Engineer: The target is a YCII-related domain-containing protein from Dothideomycetes: MAAKNEWLVLMKDKPNSLEARMKVRPQHLEALKPQVEAGHWVFGGATLNAPASEGKLDIDGSCMLGVADTKEEILARLKKDVYATSGVWDIDNVQIIPFKCAIRKPM

The starting nanobody, numbered sequentially rather than by an antibody scheme, is: QVQLVESGGGLVQSGDSLRLSCTASGRLSSHAENGWYRQAPGKRRELVADIMGGGFTVYADSVKGRFTISRDNTKDTVYLQMNSLKPEDTAVYYCNALDLVTLKSYWGKGTQVTVSS

Folding the sequences together gives this model.
């Protein structure tokens, strides 16, 4: 199997987007399934303004690890996501960082 | 496949309380999240409440302080306690389960809640 590049995605949500995010989150995760099965996304989760142990889950964005040849392929994939098309993600300010994963434990 | 069955809806008066239940059949992973959504006639489906891993909860602004989501893992059942009901809460309420291992979401068929003034 030929190796492909890994890209760490750090994505902020737009202000006041929590209700919109939760509304479409089932659609978002279902659409990710074929990409996860193909190995294109290898982890993902919400970023928080504060640790969850402080009594609430204050979501401010997403973090994902993607596999693609180029940064441009990652961005195109992100732009098609329902979080991008529904105004949840601040896509214009996304960080896509070349990455080399050393340790990853399954859920 | 997982099937979700809601119960507990009905017709009540403004100020009353109701408790909705959602029981899952089939196997969800230990990394499942549950939620309640609602849809009024002519309106889009909207989030009411979500309960995530670790027991963390998220509520729509319109229901904060009045509604409480909870989960009983021994019964595979998620509850929505609805207090101080208003006519604006009238809707079909849908239960949702999101399995984060399989990335599959499941929806119940809904239960009607009608709040008269």
């Amino acid at each position: 199997m030929a190796a492909k590049n890994e890209w760490l995605v750090l994505m902020k949500d737009k202000p006041n987007s929590l209700e919109a995010r939760m509304k479409v989150r089932p659609q978002h995760l279902e659409a990710l399934k074929p990409q996860v099965e193909a190995g294109h996304w290898v982890f993902g989760g919400a970023t928080l303004n504060a640790p969850a142990s402080e009594g609430k889950l204050d979501i401010d964005g997403s973090c994902m690890l993607g596999v693609a040849d180029t940064k441009e392929e990652i961005l195109a994939r992100l732009k098609k996501d329902v979080y991008a098309t529904s105004g949840v993600w601040d896509i214009d300010n996304v960080q896509i960082i070349p990455f080399k994963c050393a340790i990853r434990k399954p859920m | 496949q997982v099937q979700l069955v809601e119960s507990g809806g009905g017709l009540v008066q403004s100020g009353d309380s109701l408790r909705l239940s959602c029981t899952a059949s089939g196997r969800l992973s230990s990394h499942a999240e549950n939620g309640w959504y609602r849809q009024a006639p002519g309106k889009r489906r909207e989030l009411v409440a979500d309960i995530m891993g670790g027991g963390f909860t998220v509520y729509a602004d319109s229901v904060k302080g009045r509604f409480t989501i909870s989960r009983d893992n021994t019964k595979d059942t998620v509850y929505l306690q609805m207090n101080s009901l208003k006519p604006e809460d009238t809707a079909v309420y849908y239960c949702n389960a999101l399995d984060l291992v399989t990335l599959k979401s499941y929806w119940g068929k809904g239960t009607q809640v009608t709040v008269s003034s």

Where do they meet?

Analyst: Mainly along the target's helical stretch from Leu18 to Val36, its loop from Ala52 to Leu57, and its Met107. All three binder CDRs take part, along with framework residues. Every structure and binding effect here is computed, and none is an experimental finding.

Engineer: What does p.Thr102Lys do in the binder's CDR3?

Analyst: It is predicted to improve binding. Threonine only grazes target Lys33, whereas the lysine mutant makes a backbone hydrogen bond to it, which may explain the gain. This becomes the parent sequence.

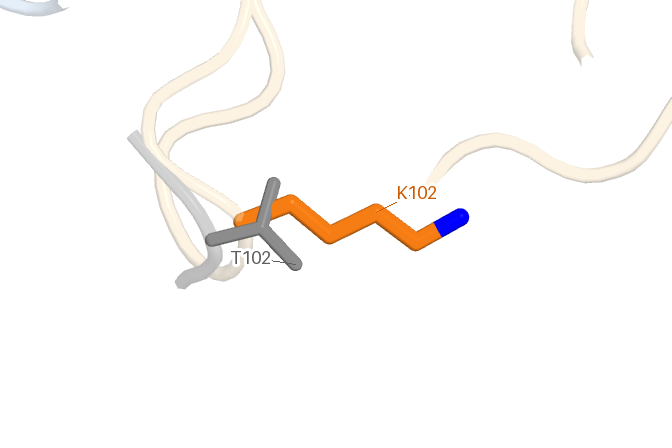
The p.Thr102Lys swap, with the old side chain gray and the new one orange; target residues, blue in close-ups, are too distant to appear here. Throughout, dashed lines are the polar contacts of just the one model drawn; the text follows the consensus of the predictions, so the two can differ.

Engineer: And p.Asn96Phe, at the base of CDR3?

Analyst: That mutant is inferior by the score and is dropped. Phenylalanine rests against target Pro26, which asparagine hardly reaches, but contacts with target Met22, Lys23 and Lys56 are lost elsewhere. The bulky ring may shift the binder's seating.

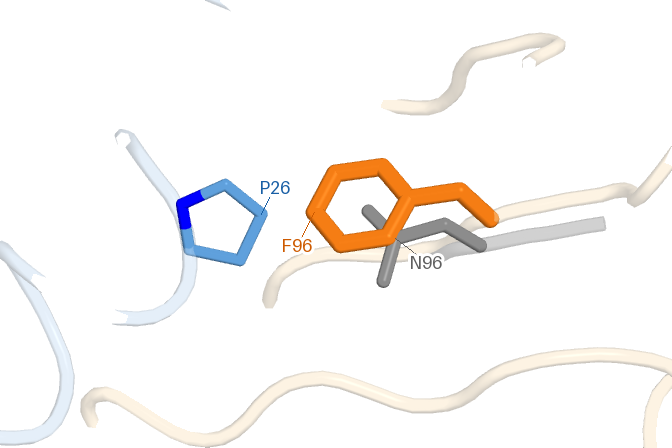
The p.Asn96Phe swap with target Pro26.

Engineer: What about p.His31Arg in CDR1?

Analyst: The swap is predicted to strengthen binding and joins the parent sequence. Both side chains lie against target Met107, and binder Asp50 picks up a contact with target Met22. These small differences offer no clear explanation.

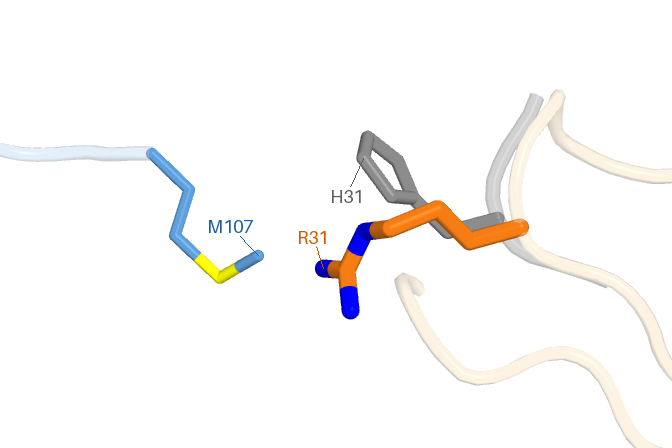
The p.His31Arg swap with target Met107.

Engineer: How does p.Leu98Phe fare in CDR3?

Analyst: It is predicted to impair binding severely, so leucine stays. The ring keeps target Pro26 and Leu29 but trades Arg25 for Glu30, while binder Ser105 loses a hydrogen bond to that glutamate. In this setting, the ring may disturb a useful polar contact.

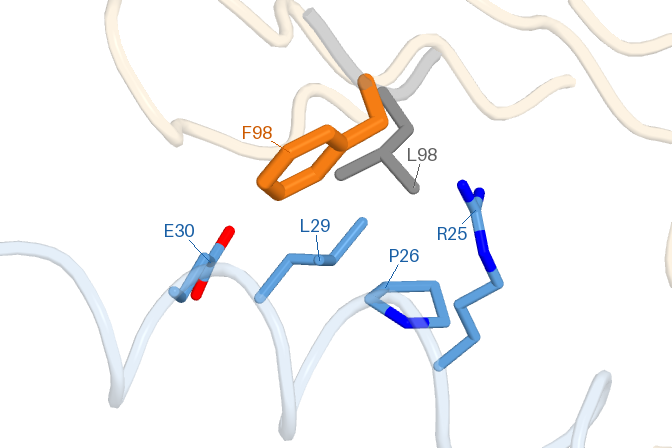
The p.Leu98Phe swap with target Arg25, Pro26, Leu29 and Glu30.

Engineer: Over in CDR2, what comes of p.Phe56Asp?

Analyst: It is predicted to weaken binding and is discarded. Phenylalanine covers target Ala52, Gly55, Lys56 and Leu57. Aspartate keeps only the last two, though it hydrogen-bonds to the Leu57 backbone. A small charged group seems a poor substitute for a ring here.

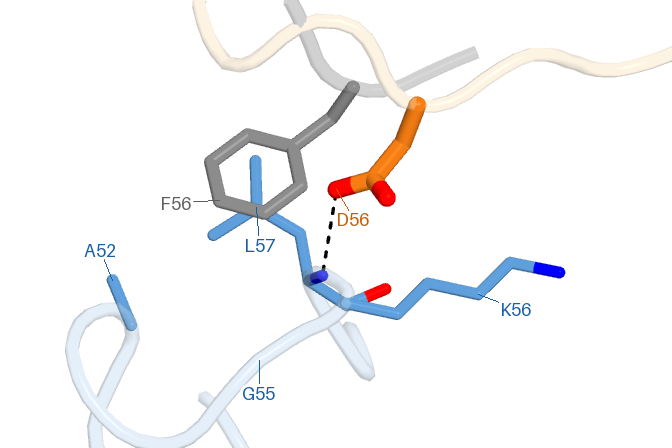
The p.Phe56Asp swap with target Ala52, Gly55, Lys56 and Leu57.

Engineer: And p.Glu33Pro in CDR1?

Analyst: By the score it is far inferior, so glutamate remains. Its salt bridge with target Arg25 disappears, and proline scarcely reaches that residue. The lost charge pair is a likely cause, although proline could also strain the backbone.

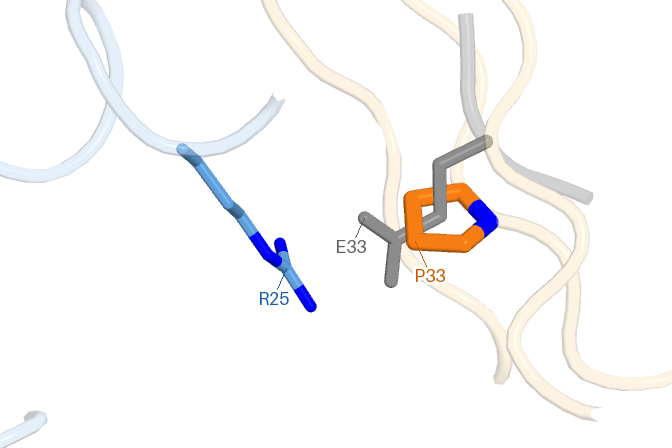
The p.Glu33Pro swap with target Arg25.

Engineer: What happens with p.Leu103Asn in CDR3?

Analyst: This swap is predicted to impair binding greatly and is left out. Leucine nestles against target Lys33 and Val36, while the mutant has no reliable modelled position on the target. Valine and the carbon stem of lysine probably call for a nonpolar partner.

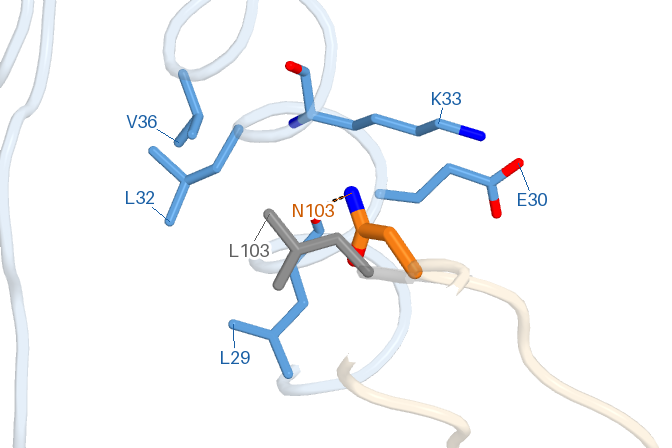
The p.Leu103Asn swap with target Leu29, Glu30, Leu32, Lys33 and Val36.

Engineer: What about p.Phe56Tyr/p.Val58Phe/p.Asn96Leu, spanning CDR2 and CDR3?

Analyst: Together they are predicted to improve binding, and all three enter the parent sequence. Binder Tyr56 adds target Ser53 to its loop contacts, Phe58 reaches target Glu19 as well as Leu18 and Met22, and Leu96 settles on target Pro26. Binder Tyr37 also gains a hydrogen bond to the backbone of target Lys23. Fuller packing is a plausible reason, but no single swap can take the credit.

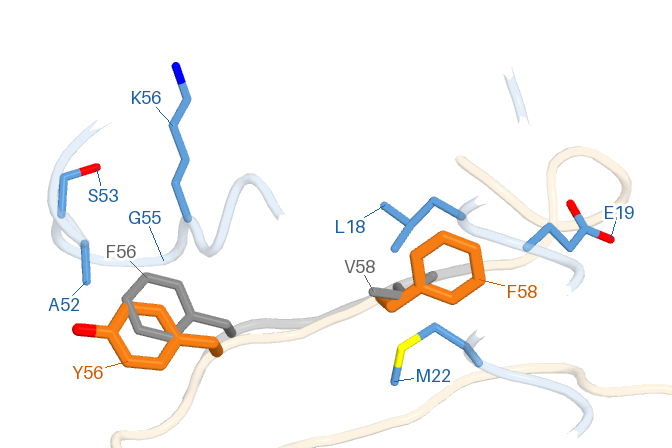
The p.Phe56Tyr and p.Val58Phe swaps with target Leu18, Glu19, Met22, Ala52, Ser53, Gly55 and Lys56.

Engineer: What if p.Tyr56Phe reverses one of them?

Analyst: Predicted binding is essentially unchanged, and tyrosine stays. Removing the hydroxyl costs only the contact with target Ser53. That suggests the preceding gain comes from Phe58, Leu96 or both.

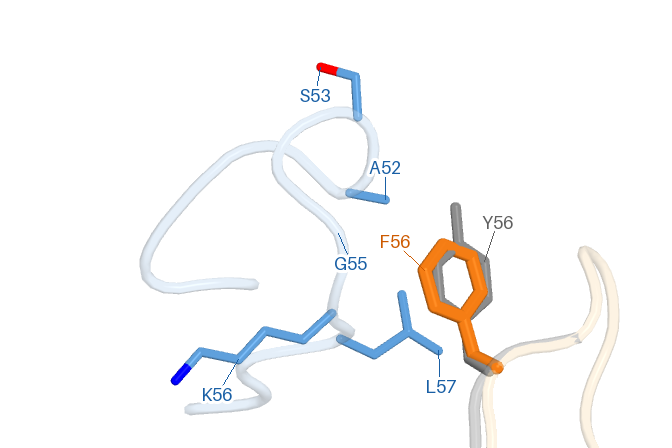
The p.Tyr56Phe swap with target Ala52, Ser53, Gly55, Lys56 and Leu57.

Engineer: And p.Tyr56Phe/p.Lys104Arg/p.Ser105Asp, which also alters CDR3?

Analyst: The combination is predicted to weaken binding sharply and is set aside. In the parent sequence, Ser105 hydrogen-bonds to target Glu30 and Lys104 just brushes it. The mutant cannot be placed with confidence. Aspartate might repel that glutamate, but the swaps come together, so this is an inference.

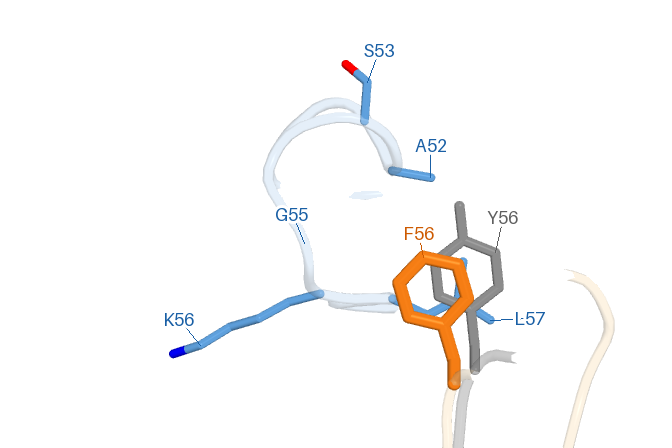
The p.Tyr56Phe swap with target Ala52, Ser53, Gly55, Lys56 and Leu57.

Engineer: How about p.Leu103Lys?

Analyst: It is much inferior by the score, so leucine is retained. Leucine here touches target Leu29, Lys33 and Val36, whereas lysine leaves the docking uncertain. As with asparagine, a polar end seems ill suited to this patch, and target Lys33 could add repulsion.

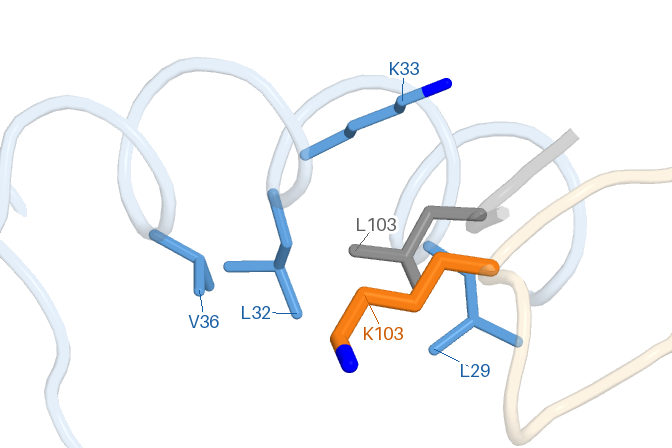
The p.Leu103Lys swap with target Leu29, Leu32, Lys33 and Val36.

Engineer: What does p.Lys104Arg do alone?

Analyst: The score hardly moves, and the parent sequence stands. Either basic side chain only skims target Glu30. With this swap and p.Tyr56Phe each neutral alone, p.Ser105Asp is the likeliest cause of their triple mutant's loss, though it is not tested separately.

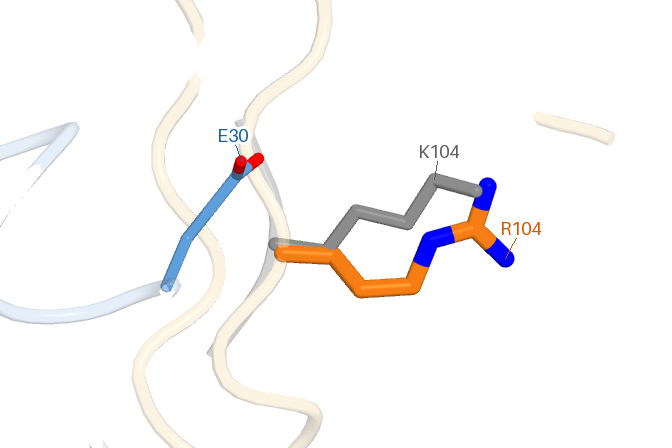
The p.Lys104Arg swap with target Glu30.

Engineer: And p.Tyr56His in CDR2?

Analyst: It is predicted to leave binding about the same and is not adopted. Histidine gives up target Ala52, Ser53 and Gly55 but keeps Lys56 and Leu57. Aspartate touches those same two, so its penalty probably reflects its charge or missing ring more than reduced coverage.

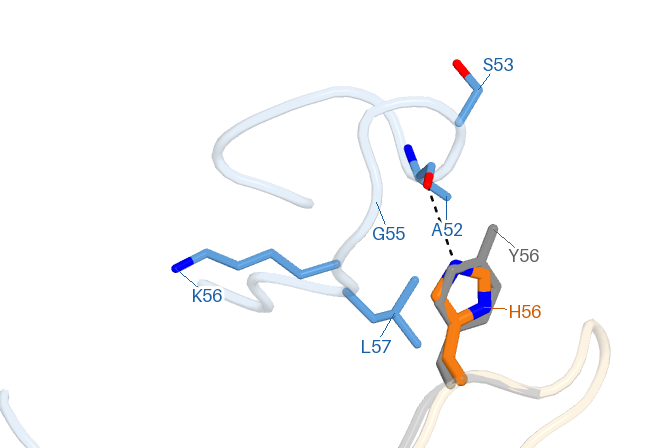
The p.Tyr56His swap with target Ala52, Ser53, Gly55, Lys56 and Leu57.

Engineer: Where does p.Leu103Phe land?

Analyst: About level with the parent sequence, which is kept. The ring holds target Lys33 and Val36 and exchanges Leu29 for Leu32. Binder Leu100 takes up target Leu29, while binder Lys102 loses its backbone hydrogen bond and Leu96 its packing. Nonpolar character appears to matter more at 103 than exact shape.

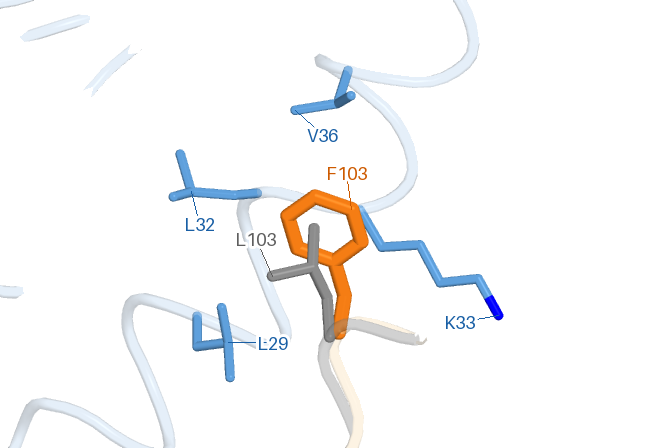
The p.Leu103Phe swap with target Leu29, Leu32, Lys33 and Val36.

Engineer: What of p.Leu98Asp in CDR3?

Analyst: It is predicted to impair binding heavily and is not carried forward. Aspartate forms a salt bridge with target Lys33 but abandons target Pro26 and Leu29, and binder Tyr37 and Lys102 lose backbone hydrogen bonds. The charge pair apparently cannot repay those losses.

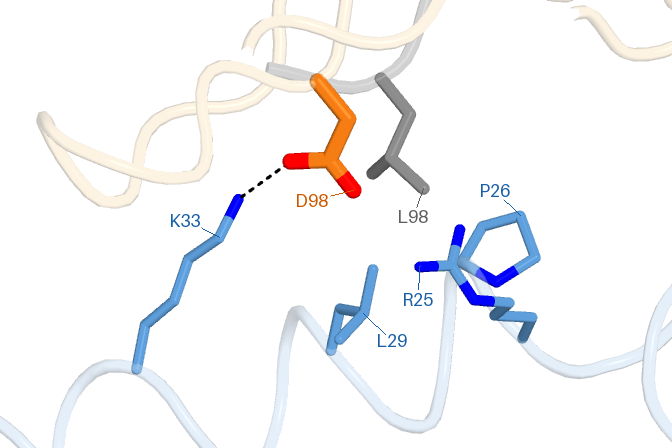
The p.Leu98Asp swap with target Arg25, Pro26, Leu29 and Lys33.

Engineer: And p.Leu98Phe on the current parent sequence?

Analyst: Here it is superior by the score and is kept. The ring retains target Pro26 and Leu29 and adds Glu30, this time with binder Ser105 keeping its hydrogen bond. Since the earlier attempt, the parent sequence has acquired Tyr56, Phe58 and Leu96, which may seat the binder so that the ring fits.

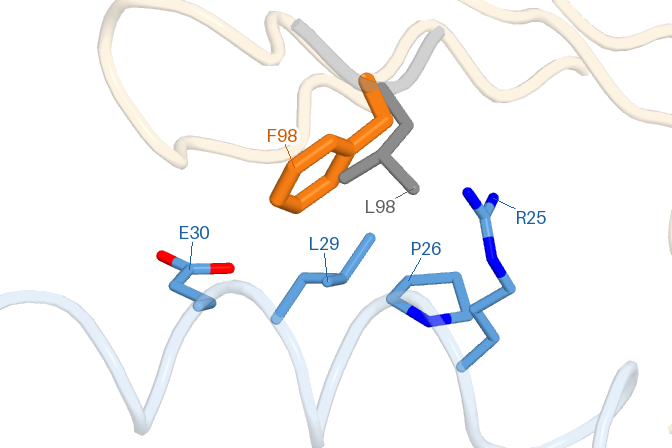
The p.Leu98Phe swap with target Arg25, Pro26, Leu29 and Glu30.

Engineer: Which design comes out best overall?

Analyst: That one, with a confidently modelled interface and far better predicted binding than the start. It carries p.His31Arg/p.Phe56Tyr/p.Val58Phe/p.Asn96Leu/p.Leu98Phe/p.Thr102Lys and reads: QVQLVESGGGLVQSGDSLRLSCTASGRLSSRAENGWYRQAPGKRRELVADIMGGGYTFYADSVKGRFTISRDNTKDTVYLQMNSLKPEDTAVYYCLAFDLVKLKSYWGKGTQVTVSS

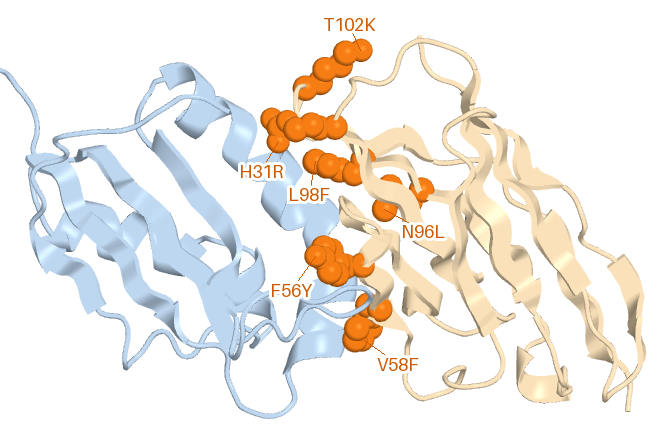
The whole final complex, with the target pale blue, the binder pale orange and side chains that differ from the start as orange spheres.

Engineer: So what does this target want from a binder?

Analyst: The predictions favor nonpolar cover for its helical face: binder Leu96 and Phe98 around target Pro26 and Leu29, leucine or phenylalanine at 103 against target Lys33 and Val36, and Phe58 over target Leu18 and Met22. Positions 58 and 96 are supported only jointly, and Phe98 helps only after the triple swap that includes them. An aromatic ring at 56 suits the target's loop.

They also favor keeping binder Glu33 paired with target Arg25 and Ser105 bonded to target Glu30, along with Arg31 and Lys102. They disfavor asparagine or lysine at 103, proline at 33, phenylalanine at 96 in the setting tried, and aspartate at 56, 98 and probably 105.